The target is 4-hydroxythreonine-4-phosphate dehydrogenase PdxA from Flavobacteriales: MAKIKVGISIGDLNGIGMEVIIKTFLDNRVMELCTPIIFGGAKTSSYHRQALEIKDFSFNIINKIKDINIKRANLLNCWNEEVEIKFGEPSETAGKYAFKSLEKVTDALKNKEVNVLVTAPISKANIQKNQSAFIGHTEYLGQQFDGDPLMIMLSDAMRIAFVTGHIPLSEVANSLSEKKILSKIEQLSKTLIQDFGISKPKIAVIGLNPHAGEDGMLGTEEKEIILPAIKKAKQKDILAFGPYSADSFFTKENLQNFDGVLAMYHDQGLTPFKTLSFSEGVNYTAGLSIVRTSPVHGTAYDIAGKNCADEKSFRNAVYMACEIYRKREEYKALTSNPLLKLSTK

The starting design is a 90-residue minibinder: MSLEEFEELLEEAIEELRRRYRERGEEEEFEEYEEIAERLLEGPTLEEFFRKVSSFGFRGTDRESVAKLARLAERFLYLKVLRIKRELRR

The predicted pose of the binder on its target:
């Protein structure tokens, strides 16, 4: 069985992306689980390694993916020129090469030359200086691949998804509907089954209002849209439960009873997630035809070049991408039916 | 691994799966799968499942292989039930 090829974009050159990449692959045991392919530049990576004073590590430098070594961390040359690096500073140059790395690994993913994508952190502002239409990783990948993306934050403590994204709190209540909530329950259930290999996944749905509306005294959305969405999910054989009060739900005991959690808005779920999972969390972009993970931290300019970045979130993103890929391949194998393909007429 | 060795492993895996459901107090939930589980031991269905999972690597009837196949069998049974329920829904 061929090892999973992990395509890695290096992110912003002036941040901690290359540092956490190098620190992850210093441990040779990682290459027992996957074959990493870093999309960057040999001179760029050498500069980062030297600035970090890391002496016992080298990439296998390649110019074509066919030349990978399955037992080493490979670096594909996406550029040959020496590029100026200014740790901790925004720059147009950092953005230009962050985008080039992302573009090249995305092309490799389209051509099935890598199996999964792990993205190091970027600065949207830096990239936009040369790519004014660029919004972010999720939007870029959504334009390149089929599917409807769903952000899921992952840790040993929980898998949590969100009904609403980055919108003002004043707009959250008005943006909710029974249909939207049901759609997110269905997306999360599908992800837990396909990407995590969970049979009969149990989903906890968090209420919008304090005390889950307290029988309508503190809001009506729980009765009018959330509970009806939960009931419709149950009619579709989805084990969805709630709505639960956000102020009491996020305990170890409660979380152990569920495979996934659906929050109504960003900070409702992300606050307990970061409290319980901070340095070890993974950001997963579910719902696309490809597997993409990322660490939960940003570029961390304030510590760039100081050799103090923690690689745990990036390392976990690599492991999770591989595990999700395996579970998707299992799903495909278990649900394929040669007779159905032959009889689709 | 041969089909005969796989069948022995699968019999152990199904019994392991039944034991886990019983320990969780969920034996009635396993009864939902029981007819489908029995069909996994039939010739055509056994061969189909064997082909689907043959690449997943098994080292005979050791504890790790039994546990792995039990997980795969549970997943396969669940997906079959889900498909059947979807086909019956209007």
């Amino acid at each position: 069985m061929a090892k999973i090829k992990v395509g890695i974009s290096i992110g912003d050159l002036n941040g901690i992306g290359m540092e956490v990449i190098i620190k992850t692959f210093l441990d040779n045991r990682v290459m027992e689980l996957c074959t990493p392919i870093i999309f960057g530049g040999a001179k760029t990576s050498s500069y980062h390694r030297q600035a970090l004073e890391i002496k016992d590590f080298s990439f296998n430098i390649i110019n074509k993916i066919k030349d990978i070594n399955i037992k080493r961390a490979n670096l594909l040359n996406c550029w040959n020129e020496e590029v100026e690096i200014k740790f901790g500073e925004p720059s147009e140059t950092a953005g230009k090469y962050a985008f080039k790395s992302l573009e090249k690994v995305t092309d490799a993913l389209k051509n099935k030359e890598v199996n999964v994508l792990v993205t190091a952190p970027i600065s949207k502002a830096n990239i936009q200086k040369n790519q004014s239409a660029f919004i972010g990783h999720t939007e870029y990948l959504g334009q390149q691949f089929d599917g409807d993306p769903l952000m899921i934050m992952l840790s040993d403590a929980m898998r949590i998804a969100f009904v609403t994204g980055h919108i003002p709190l004043s707009e959250v209540a008005n943006s909710l509907s029974e249909k939207k909530i049901l759609s997110k329950i269905e997306q999360l259930s599908k992800t837990l089954i396909q990407d995590f290999g969970i049979s009969k996944p149990k989903i906890a749905v968090i209420g919008l209002n304090p005390h889950a509306g307290e029988d309508g005294m503190l809001g009506t959305e729980e009765k009018e849209i959330i509970l009806p969405a939960i009931k419709k999910a149950k009619q579709k054989d989805i084990l969805a439960f709630g709505p639960y009060s956000a102020d009491s739900f996020f305990t170890k005991e409660n979380l152990q009873n569920f495979d996934g959690v659906l929050a109504m808005y960003h900070d409702q779920g992300l606050t307990p997630f970061k409290t319980l999972s901070f340095s070890e969390g993974v950001n997963y972009t579910a719902g696309l035809s490809i597997v993409r993970t990322s660490p939960v931290h940003g570029t961390a300019y304030d510590i760039a070049g100081k050799n103090c970045a923690d690689e745990k979130s990036f390392r976990n993103a690599v492991y999770m991408a591989c595990e999700i890929y395996r579970k998707r391949e299992e799903y495909k194998a278990l649900t394929s039916n040669p007779l159905l393909k032959l009889s689709t007429k | 691994m041969s089909l005969e060795e796989f069948e022995e492993l699968l019999e152990e895996a199904i019994e392991e799966l039944r034991r886990r459901y019983r320990e969780r107090g969920e034996e009635e939930e396993f009864e939902e799968y029981e007819e489908i589980a029995e069909r996994l031991l039939e010739g055509p269905t056994l061969e189909e499942f064997f082909r689907k999972v043959s690449s997943f690597g098994f080292r005979g009837t050791d504890r790790e292989s039994v546990a792995k196949l039990a997980r795969l069998a549970e997943r396969f049974l669940y997906l079959k039930v889900l498909r059947i329920k979807r086909e019956l829904r209007r």

The site joins two stretches of the target, Ile193 to Pro201 and Lys327 to Leu342, with Gln235 to Asp237 at one edge. It mixes charged groups with hydrophobic side chains, and the binder meets it mainly through helices 3 and 4. All structures and outcomes here are computed predictions, not assay measurements.

## Design 1: P44E and E48N

With P44E and E48N, the design ranks better than the start and becomes the running best. Neither position, both in binder helix 3, holds a steady target contact before or after. The contacts therefore do not explain the gain.

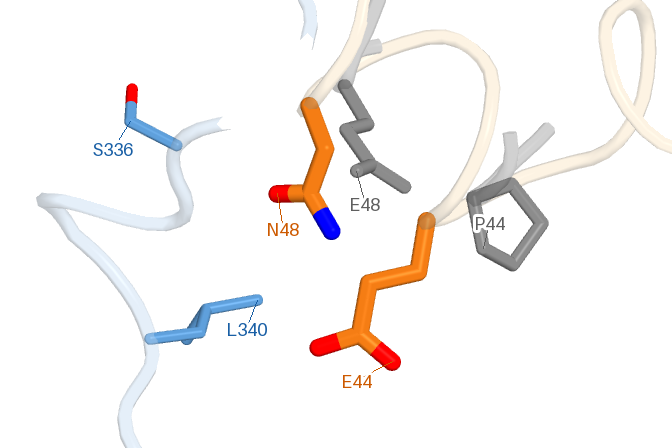
E48N and P44E near target Ser336 and Leu340, with old side chains gray, new ones orange and target residues blue. Only one of the repeated predictions is pictured each time, with dashes for its possible hydrogen bonds; only those that persist from model to model count as bonds in the text.

## Design 2: E29K and L72F

E29K with L72F scores below the running best. Binder position 29 grazes target Lys200 either way, and Phe72 rests against target Glu330 as leucine does. Binder Lys80 gains a contact with target Leu340. Placing lysine near lysine, or a bulkier ring at 72, may outweigh that gain.

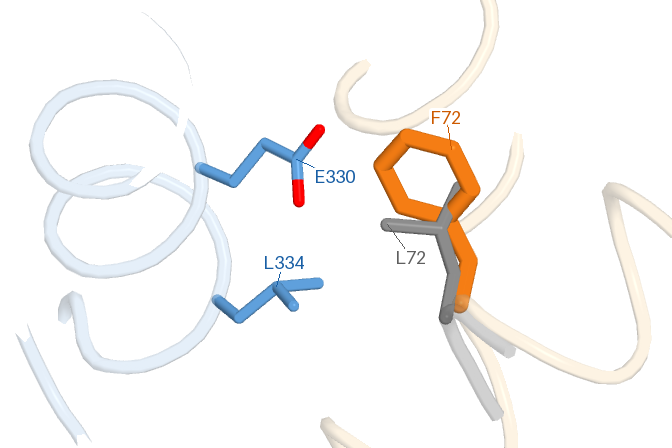
L72F beside target Glu330 and Leu334.

## Design 3: N48T and R75M

N48T and R75M are predicted to impair binding greatly, leaving no reliable pose. Binder Asn48 has no steady contact to lose. Arg75, in helix 4, hydrogen-bonds to the backbone of target Ile193, Gln194 and Lys327, forms a salt bridge with Glu330, and lies against Gly197, Tyr331 and Leu334. Methionine offers neither the charge nor the hydrogen-bond donors, making it the likelier cause.

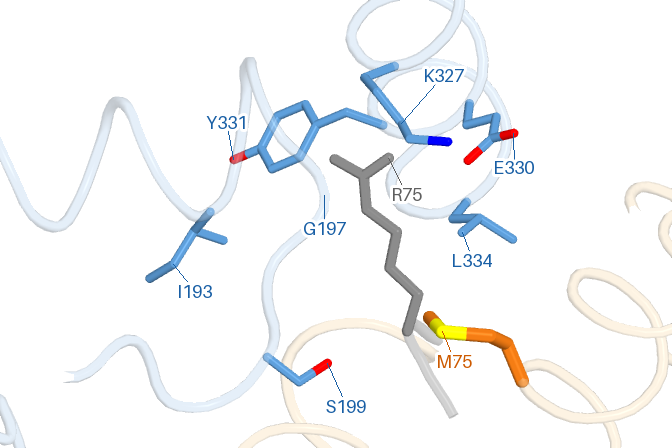
R75M, laid onto the earlier pose, among target residues including Ile193, Lys327, Glu330 and Tyr331.

## Design 4: E29T and T45F

The modelled interface improves with E29T and T45F, and both are carried forward. Binder Thr29 still only brushes target Lys200. Phe45 reaches lightly to target Leu339, whereas threonine has no steady contact. Extra hydrophobic coverage is a plausible benefit, though neither change is tested alone.

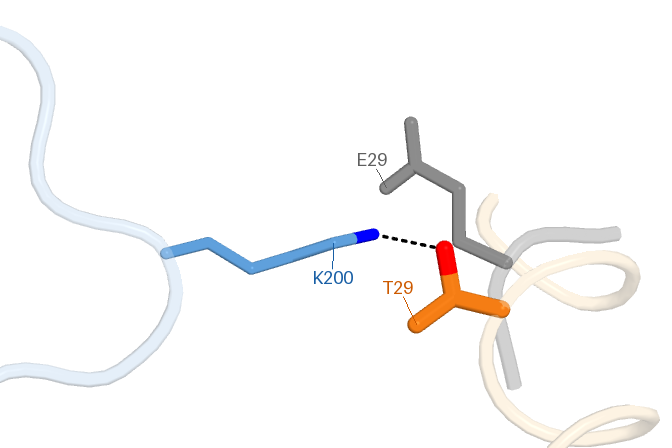
E29T beside target Lys200.

## Design 5: R75L and Y78M

Combining R75L and Y78M ranks far worse, and the binder's placement becomes uncertain. Leucine cannot reproduce the polar network of binder Arg75. Tyr78 lies against target Ile193, Ser199 and Lys200 and hydrogen-bonds to the Lys200 backbone; methionine lacks its ring and hydroxyl. Either loss could matter.

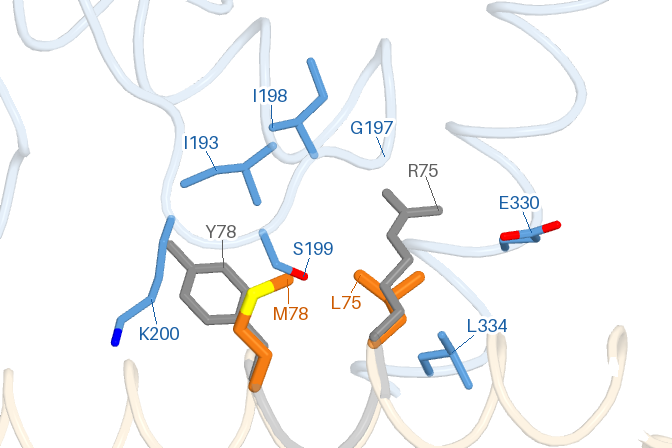
R75L and Y78M, laid onto the earlier pose, near target Ile193, Ser199, Lys200, Glu330 and Leu334.

## Design 6: V53Q and R89W

V53Q and R89W are expected to hurt considerably, and no dependable pose emerges. Binder Arg89, at the end of helix 4, leans on target Lys236 and forms a salt bridge with Asp237, which tryptophan cannot do. Glutamine also puts a polar group where binder Val53 skims the hydrophobic target Leu334.

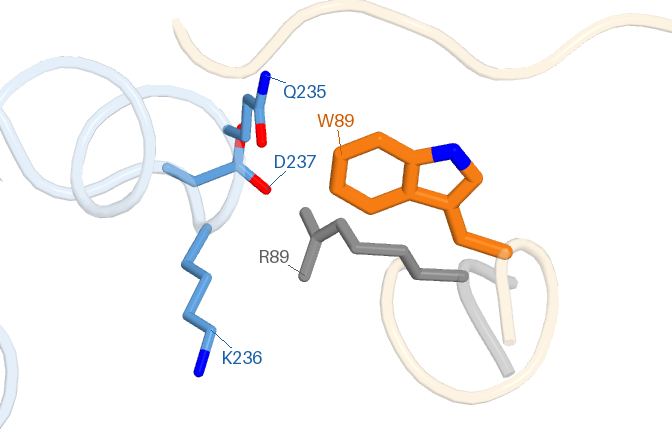
R89W near target Gln235, Lys236 and Asp237.

## Design 7: R83T and K85H

The design carrying R83T and K85H scores far below the running best, without a settled pose. Binder Arg83 and Lys85 only graze target Thr335 and Asp237, respectively. Losing positive charge near an aspartate may contribute, but such faint contacts hardly explain so large a drop.

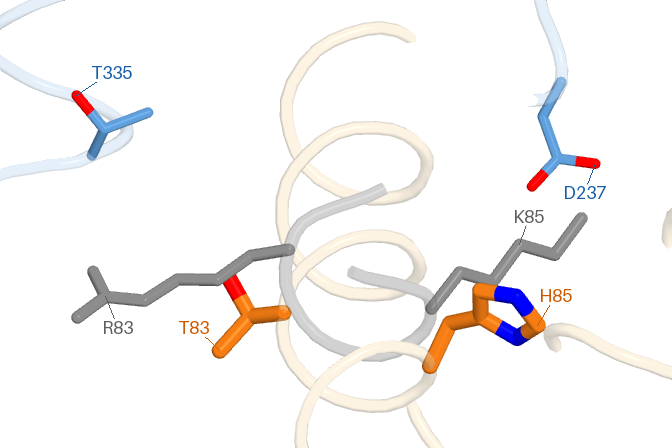
K85H and R83T near target Asp237 and Thr335.

## Design 8: E44P and L79T

With E44P and L79T, the modelled interface deteriorates sharply. Restoring binder Pro44 removes a faint contact with target Leu339. Thr79 keeps leucine's contacts with target Tyr331 and Thr335 but loses Leu334. Binder Arg75 and Tyr78 also lose hydrogen bonds to the backbone of target Gln194 and Lys200, respectively.

New contacts, from binder Glu74 to target Ser199 and binder Lys85 to target Asp237, do not compensate. The smaller, more polar threonine may seat helix 4 less well.

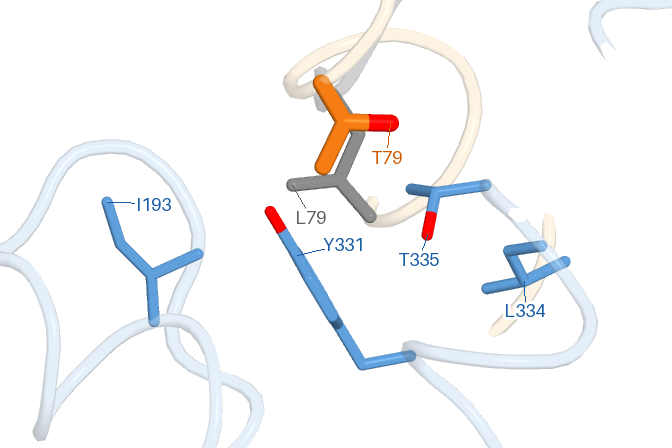
L79T among target Ile193, Tyr331, Leu334 and Thr335.

## Design 9: F49D and R89K

F49D plus R89K ranks far worse and yields no trustworthy pose. Aspartate puts a charge where binder Phe49 lightly touches target Leu334, probably a poor match. Lys89 keeps the positive charge but may not reproduce arginine's salt bridge with target Asp237. Their effects cannot be separated.

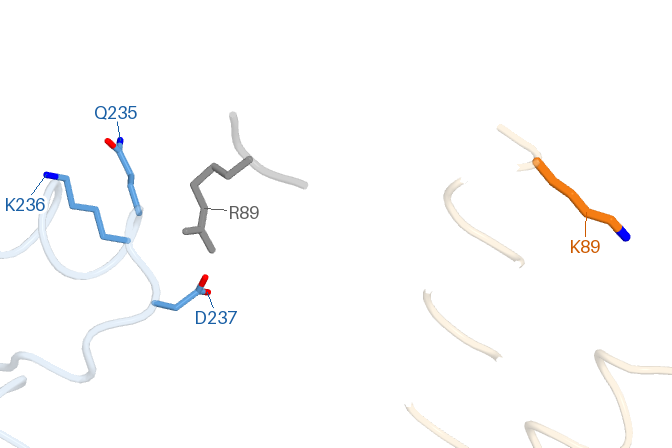
R89K, laid onto the earlier pose, near target Gln235, Lys236 and Asp237.

## Design 10: F56L and F76Y

F56L and F76Y are predicted to improve binding, giving a new running best. Binder Leu56 retains contacts with target Glu330 and Ala333 while giving up Met1. Tyr76 sits against target Leu334 as phenylalanine does, with no new hydrogen bond to the target. A subtly better fit is possible, but the contacts show no clear cause.

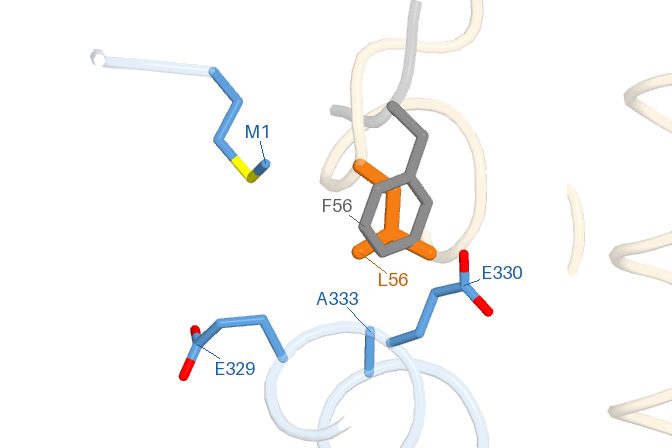
F56L near target Met1, Glu329, Glu330 and Ala333.

## Design 11: R39K and E44A

R39K with E44A ranks about level with the running best, which is kept. Binder position 39, in helix 2, makes no steady contact with either side chain. Ala44 brushes target Leu339 as glutamate does, suggesting that the negative charge there matters little.

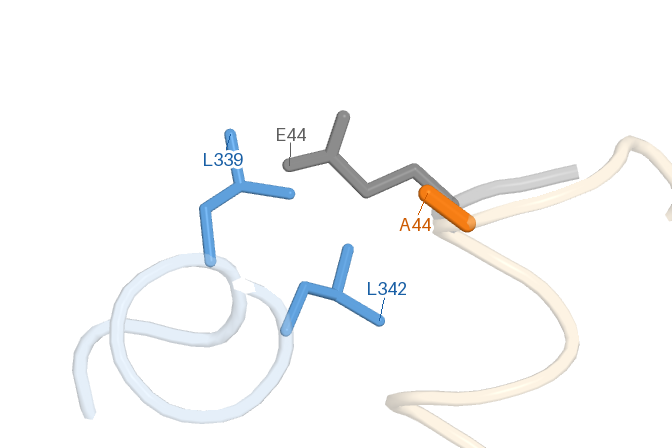
E44A near target Leu339 and Leu342.

## Design 12: N48V and R75N

N48V and R75N score far below the running best, with no well-defined pose. Valine replaces binder Asn48, which by now rests against target Leu339. Asn75 can donate hydrogen bonds, but is short and uncharged. Together with the methionine and leucine variants, this suggests that binder position 75 needs arginine's reach and charge.

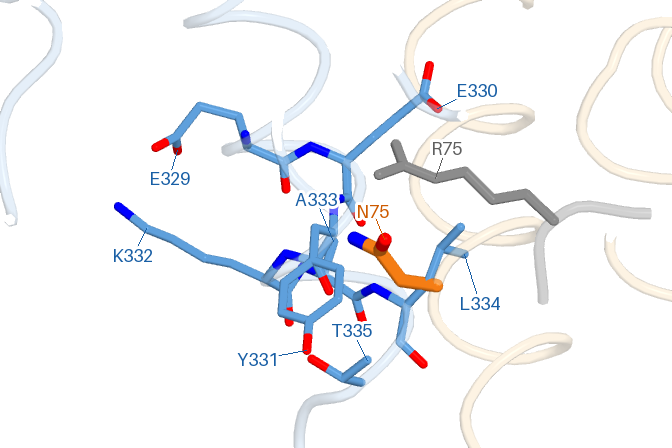
R75N, laid onto the earlier pose, beside target Glu329 to Thr335.

## Design 13: R39W and L72E

A large loss in predicted binding follows R39W and L72E, and the pose becomes unreliable. Binder Arg39 has no steady target contact. Leu72, however, lies against target Glu330, so glutamate there probably brings like charges together beside the salt bridges that Glu330 forms with binder Arg71 and Arg75.

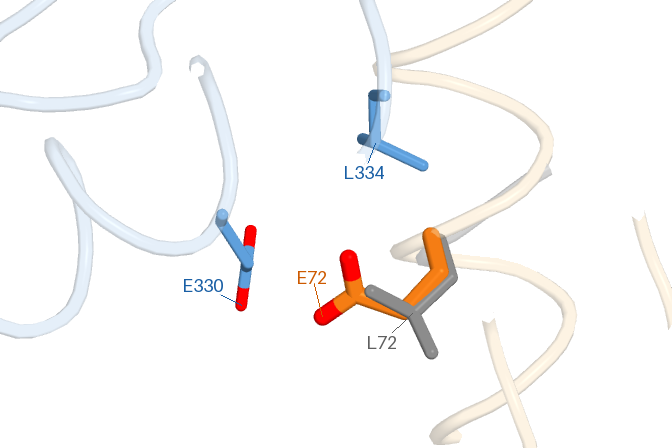
L72E, laid onto the earlier pose, near target Glu330 and Leu334.

## Design 14: K85D and R89N

The modelled interface deteriorates markedly under K85D and R89N. The pose shifts: binder Asn89 loses arginine's contacts with target Lys236 and Asp237, and Asp85 lies against target Thr335 instead of near Asp237. Binder Lys52 also loses its hydrogen bond to the target Ser336 side chain. Removing positive charge and adding negative charge plausibly drives this end of helix 4 from Asp237.

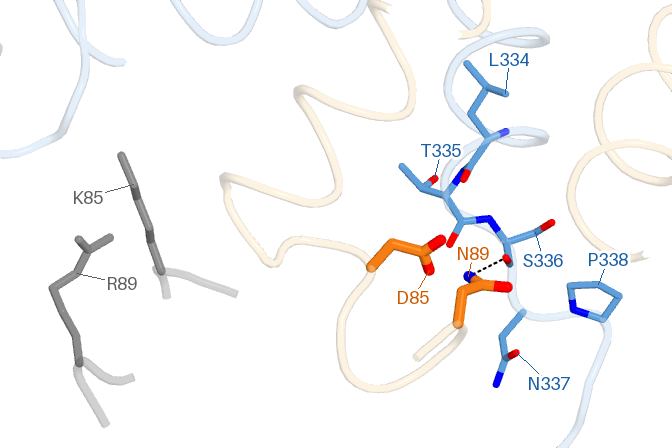
R89N and K85D near target Leu334 to Pro338, with the old binder laid onto the new pose.

## Design 15: I36L and L56N

I36L and L56N rank worse than the running best. Binder position 36 makes no steady contact either way. Asn56 still meets target Glu330 but loses Ala333. Since leucine and phenylalanine both reach that alanine, a hydrophobic side chain seems better suited here.

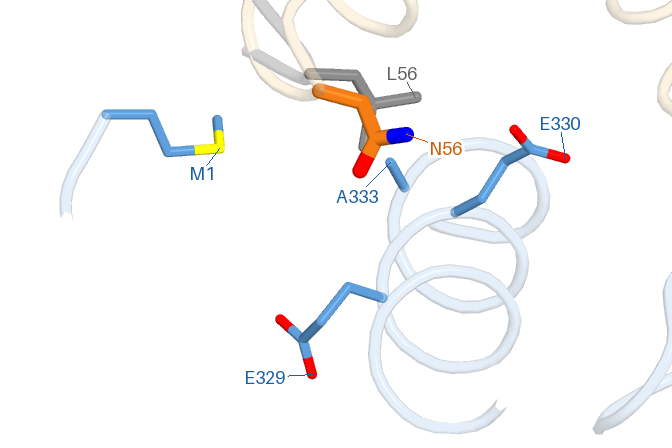
L56N near target Met1, Glu329, Glu330 and Ala333.

## Design 16: K52R and R71Q

K52R and R71Q are expected to hurt substantially. Binder Arg52 keeps lysine's hydrogen bonds to the backbone of target Ala333 and Ser336 and adds packing and a backbone bond with Leu334, but loses the bond to the Ser336 side chain. Gln71 gives up the salt bridge with target Glu330, along with an unfavorable approach to Lys327.

Binder Lys68 takes up both of those charge interactions, yet the design does not recover. The precise geometry of the original polar contacts may matter more than their number.

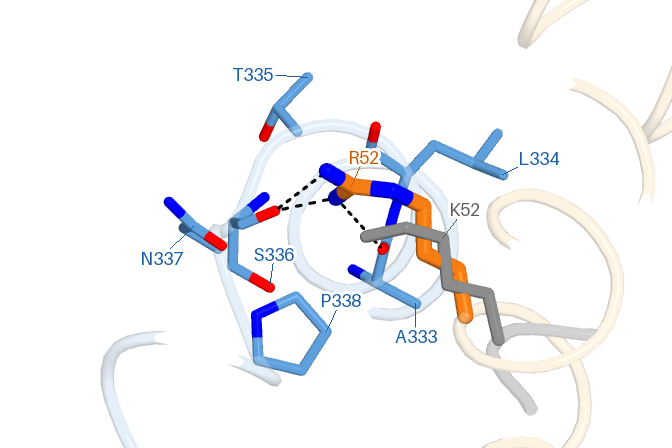
K52R beside target Ala333 to Pro338.

## What the predictions favor

Design 10 is the overall best, ranking far better than the start with a confidently modelled interface. It carries E29T, P44E, T45F, E48N, F56L and F76Y.

Its sequence is: MSLEEFEELLEEAIEELRRRYRERGEEETFEEYEEIAERLLEGEFLENFFRKVSSLGFRGTDRESVAKLARLAERYLYLKVLRIKRELRR

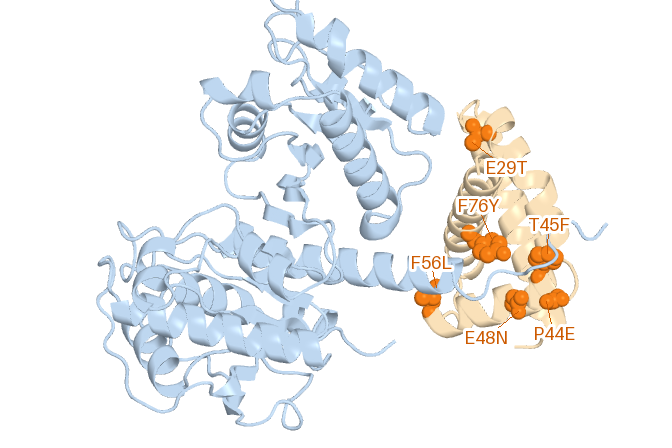
The final complex, with the target pale blue, the binder pale orange and side chains that differ from the start as orange spheres.

Because changes come in pairs, preferences at single positions remain inferences. The predictions most consistently favor binder Arg75, which links both main stretches of the site, and Arg89 opposite target Asp237. They also favor keeping binder Arg71 beside target Glu330, Lys52 against target Ala333 and Ser336, and Tyr78 along target Ile193, Ser199 and Lys200.

Around these polar contacts, the models favor hydrophobic packing: binder Leu56, Leu72, Tyr76 and Leu79 cover the target helix from Glu330 to Thr335. At the edge, binder Phe45 meets target Leu339 and Leu342, with binder Asn48 also against Leu339.

The predictions argue against replacing the contacting arginines, placing acidic side chains near target Glu330, Leu334 or Asp237, and putting small polar residues at binder positions 56 and 79.